The target is a papain-like cysteine protease family protein from Pseudomonas, with the sequence: MTFKMTVPKVAQDKTMSCWYAAACMVAFYREQGPRLGIPTVYAANTGVTAAQMRLLAKNEGLTDAALPVVCTAEQIEAALRQYGPLWLDGDWFGSAHIIVVTGVDTTSKEIIFNDPDGGTEKQGSVTWFNSKRYVDNPPLYQPPKS

The starting design is a helical minibinder of 64 residues: MSREIRRLARELERALERAIRNPNDSEEKRDLRKAALKQLRRVVRKGDERAVIRFINEFERILR

The two are predicted to dock like this:
Amino acid sequence: MTFKMTVPKVAQDKTMSCWYAAACMVAFYREQGPRLGIPTVYAANTGVTAAQMRLLAKNEGLTDAALPVVCTAEQIEAALRQYGPLWLDGDWFGSAHIIVVTGVDTTSKEIIFNDPDGGTEKQGSVTWFNSKRYVDNPPLYQPPKS
Amino acid sequence: MSREIRRLARELERALERAIRNPNDSEEKRDLRKAALKQLRRVVRKGDERAVIRFINEFERILR
Repeated sequence: MTFKMTVPKVAQDKTMSCWYAAACMVAFYREQGPRLGIPTVYAANTGVTAAQMRLLAKNEGLTDAALPVVCTAEQIEAALRQYGPLWLDGDWFGSAHIIVVTGVDTTSKEIIFNDPDGGTEKQGSVTWFNSKRYVDNPPLYQPPKS
Repeated sequence: MSREIRRLARELERALERAIRNPNDSEEKRDLRKAALKQLRRVVRKGDERAVIRFINEFERILR
């Protein structure tokens, strides 16, 4: 069974800007609009640590979502239903990168995600997701506007 | 990282190693536990005490 949200795709336009494009996708799911603010780090295309990426994403309005350190497909679906699309760091393609998880298929045990590198939708197994995700910190989501 | 948290992490690691060798578990359970073991080893090597505590708090669920 596939659960999938419609999330606007945002391609990163700088090599170090995956965190920003992913934050835009998560925010635009709630309310489509112009891109979020442009911090100096984004404009300069300066590399940042994982902690700095999270801080910058939180400054754009994202906050922690609860997700187990390793997940079944059903737990991922529950989190997507509760929080909306999820901003996640990991070693997805061999180096640190941010993706936006937008769906899951609980029969095939695959996640559906938007990759800001190219602005394309992709799939990966839940086994791959659990092995690549950084579990150091929880994922981020955009809470509904109050 | 505190001595007690390191001790609990080793206990969980050994429990995962034993569980992975159980021939009666489903492939899905085995894959989940292999991923958990890989991730636990990574965060222990980093000395990331907060991440290790998250694994310890999920100990029973991971092994169920």

The site is formed mainly by two target loops, L67 to T72 and R133 to P138, and the helix preceding the second. It offers a nonpolar patch at target V69, V70 and V135, exposed backbone groups, and charges at target K109 and D136. The binder meets it with its second and third helices. All structures and outcomes given here are computed expectations, not measurements, and real binding may differ. Residues belong to the binder unless marked as the target's.

The first step substitutes E to P at position 27, R to K at position 33 and D to S at position 48. Predicted affinity rises. Positions 27 and 33, in helix 2, make no lasting target contact. In the following loop, D48 lies near the like charge of target D136, whereas S48 hydrogen-bonds to it. Relief of repulsion is a plausible cause, though it is not isolated. All three substitutions are kept, and this design becomes the current lead.

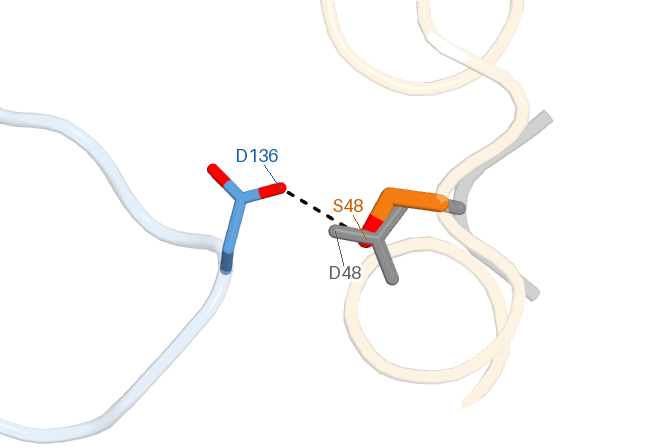
D to S at position 48 is shown beside target D136, with the old side chain gray, the new one orange and the target blue. Dashes in these pictures mark polar contacts in a single prediction; the text counts only contacts that most of the models share.

Next, helix 3 receives F to R at position 55 and E to I at position 58. The pair is predicted to impair binding severely. In the current lead, both residues rest against target V69, and E58 also hydrogen-bonds to its backbone. The variant cannot be placed reliably, but a charge on the nonpolar patch and a lost hydrogen bond could both contribute.

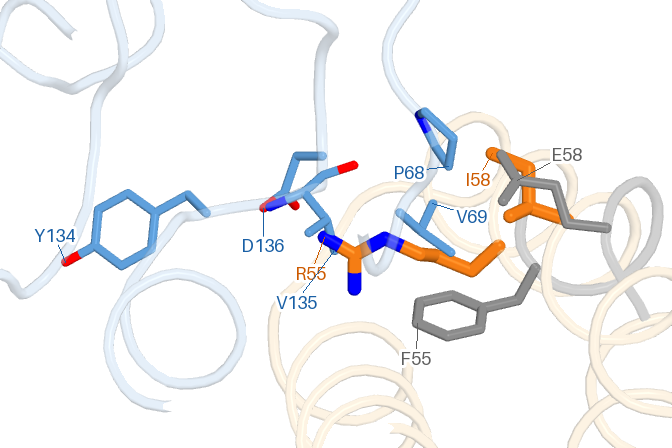
F to R at position 55 and E to I at position 58 are overlaid on the earlier pose, near target P68, V69 and V135.

Combining E to K at position 4 with Q to N at position 39 is computed to be favorable. Position 4, in helix 1, stays out of the interface. The shorter N39 keeps the hydrogen bonds to the backbone of target N130 and R133, and touches target S131 in place of V135. A35 gains contact with target T127, suggesting that helix 2 sits more snugly, although K46 and S48 lose their bonds to target D136. Both substitutions enter the current lead.

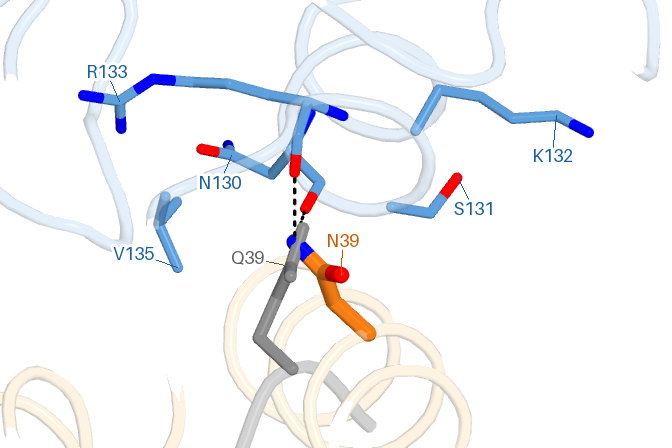
Q to N at position 39 is shown with target N130, S131, R133 and V135.

With E to V at position 28, R to Q at position 42 and E to W at position 58, predicted affinity falls sharply. No dependable pose emerges, so only the old contacts offer clues. E28 forms a salt bridge with target K109, which valine cannot supply, while R42 and E58 bond to the backbone of target S131 and V69, respectively.

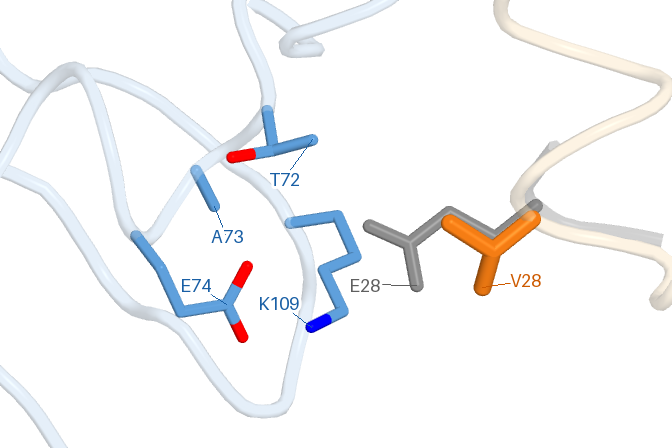
E to V at position 28 is overlaid on the earlier pose, near target E74 and K109.

The following step brings K to H at position 38, S to N at position 48 and F to H at position 55, and is computed to be strongly unfavorable. H55 still meets target V69 and V135, but its smaller, more polar ring probably suits them less well. H38 largely withdraws from target S131, and E28 loses its salt bridge. New bonds from N48 and R42 to target D136 apparently do not compensate.

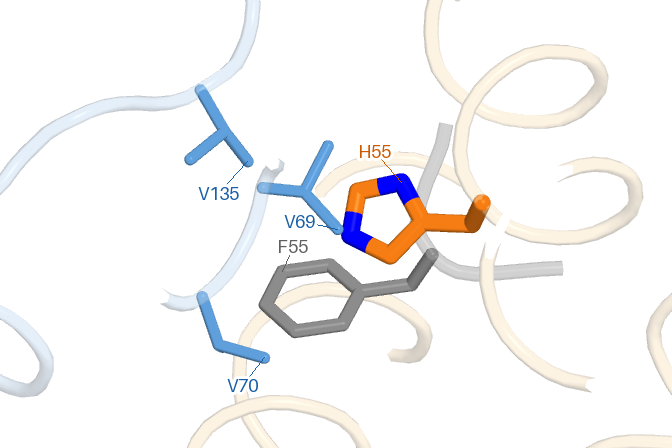
F to H at position 55 appears among target V69, V70 and V135.

Substituting N to I at position 39 and R to K at position 42 is predicted to impair binding greatly. I39 touches target N130 but lacks the amide that bonded to the target backbone. K42 keeps the bond to target S131 and adds a salt bridge with target D91. A35 also loses contact with target T127 and N130, so poorer seating of helix 2 may outweigh the new charge pair.

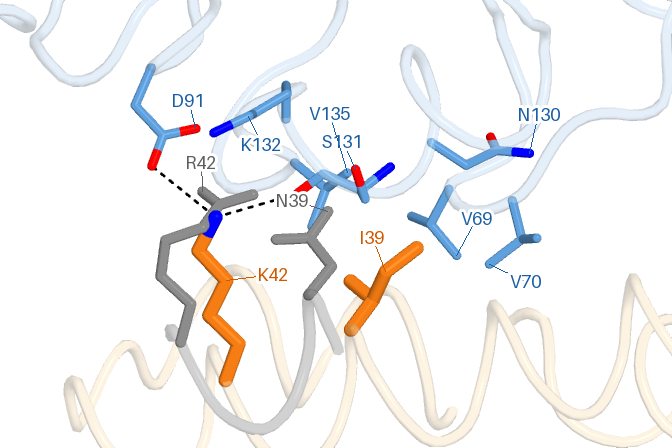
N to I at position 39 and R to K at position 42 appear with target D91, N130 and S131.

After A to Y at position 51 and R to N at position 54, predicted affinity falls steeply. The small A51 fits against target V135 and D136, while the long R54 reaches the backbone of target L67 and V135. The variant's placement is uncertain, but tyrosine may be too bulky and asparagine too short.

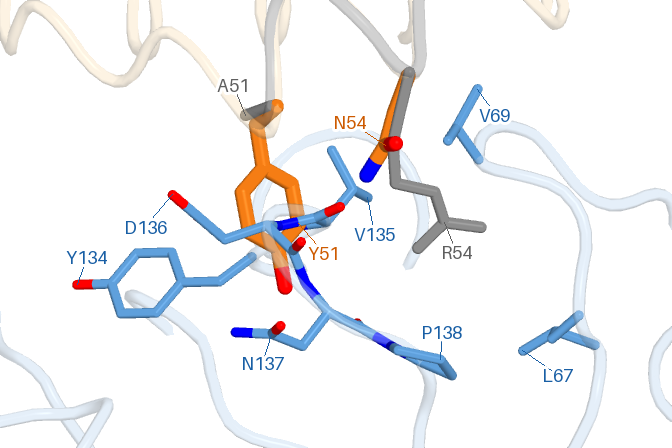
A to Y at position 51 and R to N at position 54 are overlaid on the earlier pose, near target L67, V135 and D136.

Pairing R to Y at position 42 with R to I at position 54 is computed to be highly unfavorable. Y42 lies against target Y134 and D136, and I54 stays on target V69, but neither retains the arginines' hydrogen bonds to the target backbone. Those bonds seem hard to replace, even though K38 and N39 gain others.

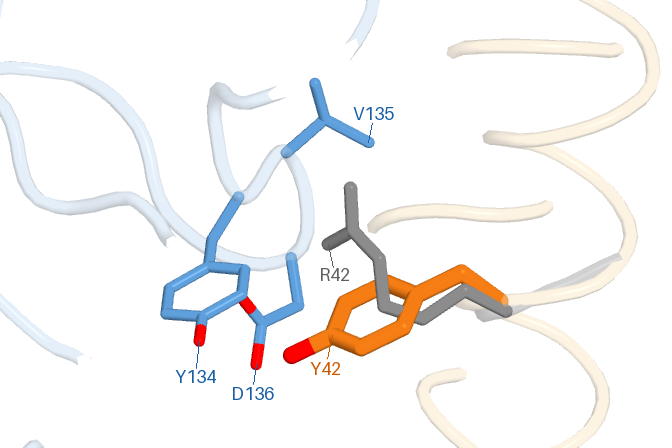
R to Y at position 42 is shown near target Y134 and D136, with the old binder overlaid on the new pose.

The next step makes D to T at position 31 and R to W at position 61, and predicted affinity falls markedly. T31 settles against target T127, and W61 spreads over target P68, V70 and Q75. However, the hydrogen bond from R61 to the backbone of target V70 disappears, and A35 loses its contacts with the target helix. The added surface may come at the expense of fit elsewhere.

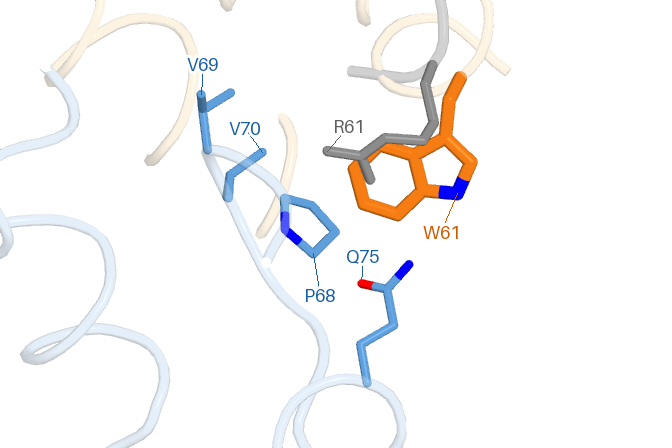
R to W at position 61 is drawn with target P68, V70 and Q75.

Together, R to N at position 50 and R to Y at position 54 are predicted to impair binding substantially. R50 hydrogen-bonds to target D136 and N137, whereas N50 finds no stable partner. Y54 preserves the backbone bond to target L67 but not that to target V135. Both changes plausibly loosen the hold of helix 3 on the same loop.

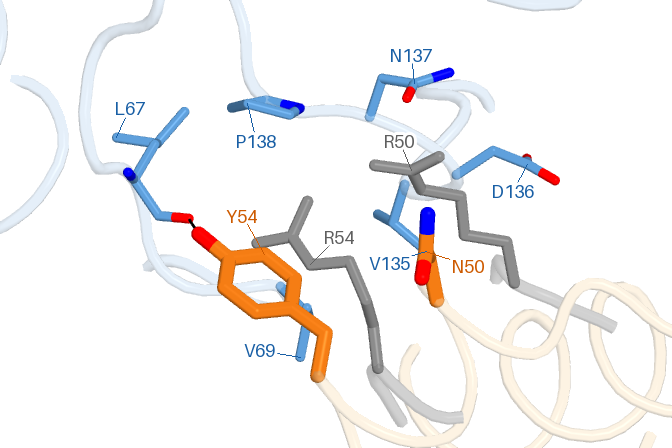
R to N at position 50 and R to Y at position 54 appear with target L67, V135, D136 and N137.

For A to H at position 35 with R to F at position 54, the computed effect is very unfavorable. The variant has no well-defined pose. Histidine may crowd target T127, N130 and S131, where A35 sits closely, and phenylalanine cannot donate the hydrogen bonds that R54 makes.

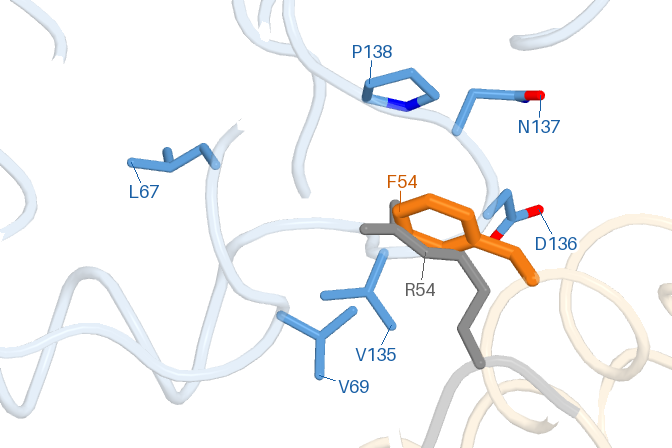
R to F at position 54 is shown with target L67, V69 and V135.

When R to M at position 42 accompanies A to L at position 51, predicted affinity falls far below that of the current lead. The new contacts cannot be assigned with confidence. Methionine presumably forfeits the backbone bond to target S131, and leucine may not fit beside target V135 and D136.

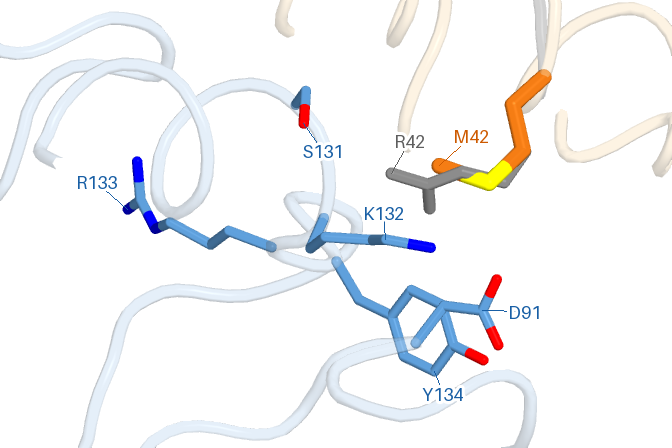
R to M at position 42 is overlaid on the earlier pose, near target S131 and Y134.

A step combining N to T at position 39, A to R at position 51 and R to F at position 61 is predicted to impair binding severely. The complex is again too uncertain to read. The substitutions replace side chains that bond to the backbone of target N130, R133 and V70, and put a long residue where alanine fitted; any of these could be responsible.

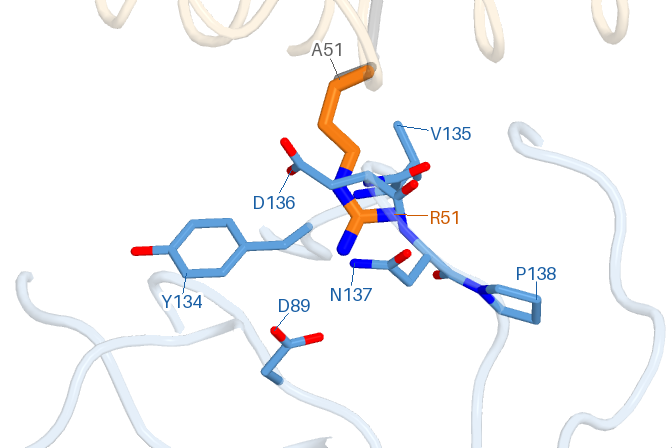
A to R at position 51 is overlaid on the earlier pose, near target V135 and D136.

Introducing K to R at position 38 and R to H at position 50 is computed to be strongly unfavorable. R38 only grazes target S131, and H50 holds target D136 but loses target N137. N39 also gives up its backbone bond to target R133, so several small losses may add up.

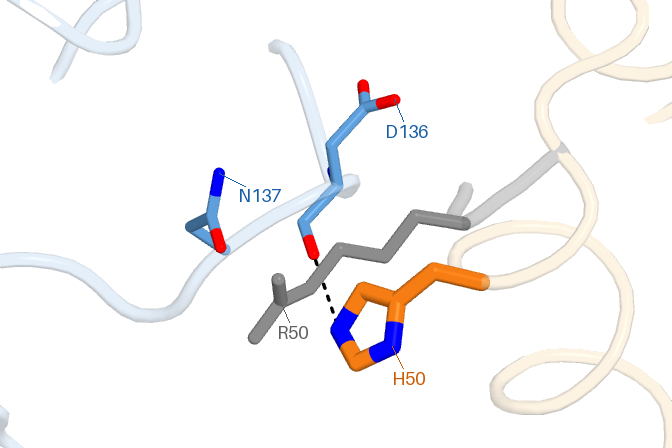
R to H at position 50 is drawn beside target D136 and N137.

The substitutions R to E at position 10 and L to I at position 63 are predicted to improve binding. Neither position, in helices 1 and 3 respectively, makes sustained contact with the target before or after, so the contacts do not explain the gain. Both are carried into the current lead.

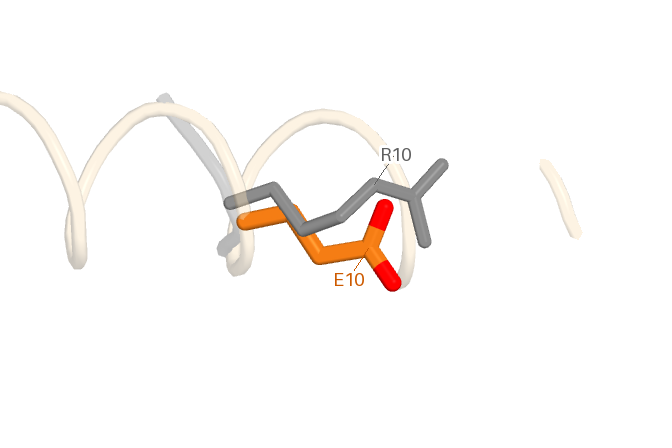
R to E at position 10 is shown, with no target residue near enough to draw.

With E to D at position 28 and L to V at position 32, predicted affinity falls. D28 keeps the salt bridge to target K109 and no longer sits near the like charge of target E74. V32, however, loses the contact L32 makes with target T72 and only brushes target V70 and C71. Reduced packing is the likelier cause, although the two substitutions are not separated.

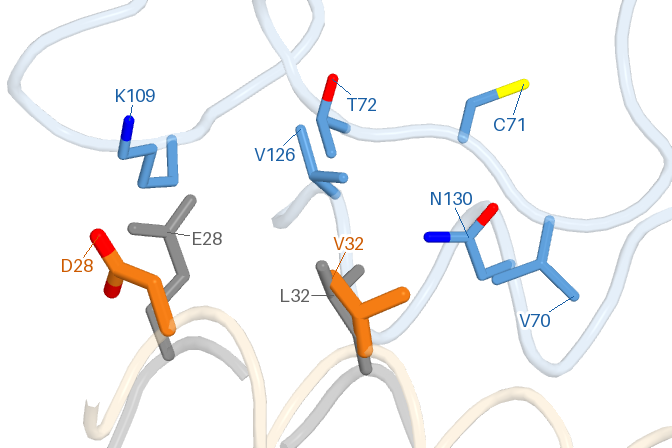
E to D at position 28 and L to V at position 32 appear with target V70, C71, T72 and K109.

Making K to R at position 38 alongside A to V at position 51 is computed to be very unfavorable. Both keep their partners, target S131 for R38 and target V135 and D136 for V51. Yet A35 loses contact with target T127 and S131, and N39 with target S131. The added bulk may displace helix 2, despite a regained salt bridge between K46 and target D136.

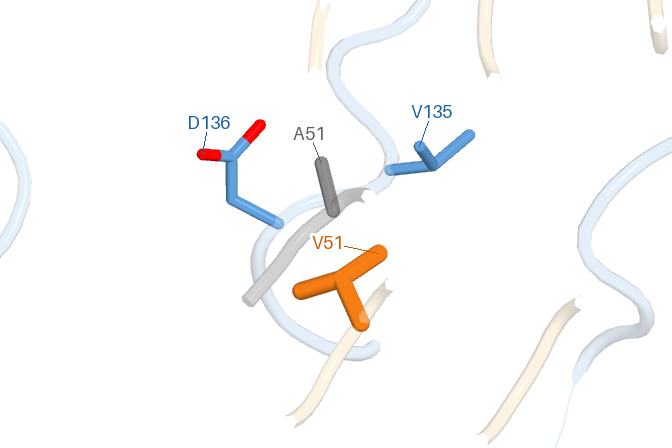
A to V at position 51 is shown against target V135 and D136.

The best design overall carries K4, E10, P27, K33, N39, S48 and I63, and its predicted affinity is far above that of the start, with a confidently modelled interface. Its sequence is: MSRKIRRLAEELERALERAIRNPNDSPEKRDLKKAALKNLRRVVRKGSERAVIRFINEFERIIR

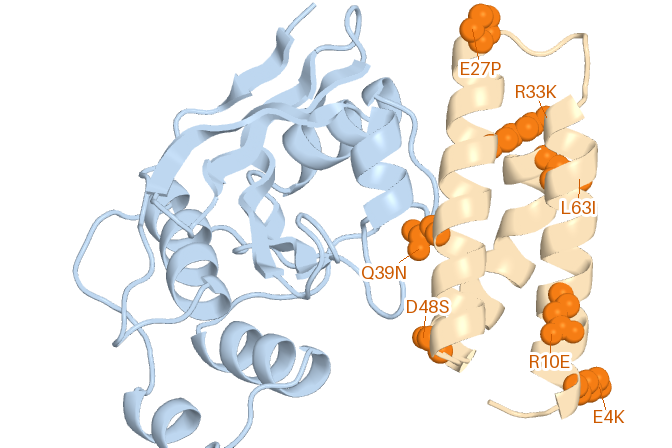
The whole final complex is shown with the target pale blue, the binder pale orange and the substituted side chains as orange spheres.

For this target, the predictions favor a binder that hydrogen-bonds to exposed backbone around a covered nonpolar patch. In helix 2, this means a short amide at position 39 and arginine at 42, directed at target N130, S131 and R133. In helix 3, it means arginine at 54 for target L67 and V135, glutamate at 58 for target V69, and arginine at 50 to reach target N137. Nonpolar A36, F55 and I62 cover the target's valines, while alanines at 35 and 51 allow a close approach. At the edges, the favored design places an acid at 28 opposite target K109, leucine at 32, lysine at 38 and a neutral serine at 48 beside target D136.

The predictions argue against enlarging positions 35 and 51, making position 55 polar, or trading backbone-bonding side chains for hydrophobic bulk. Because every step changes several residues, these preferences are inferences from combinations, best supported at positions 42, 51 and 54, where every replacement tried accompanies a large fall in predicted affinity.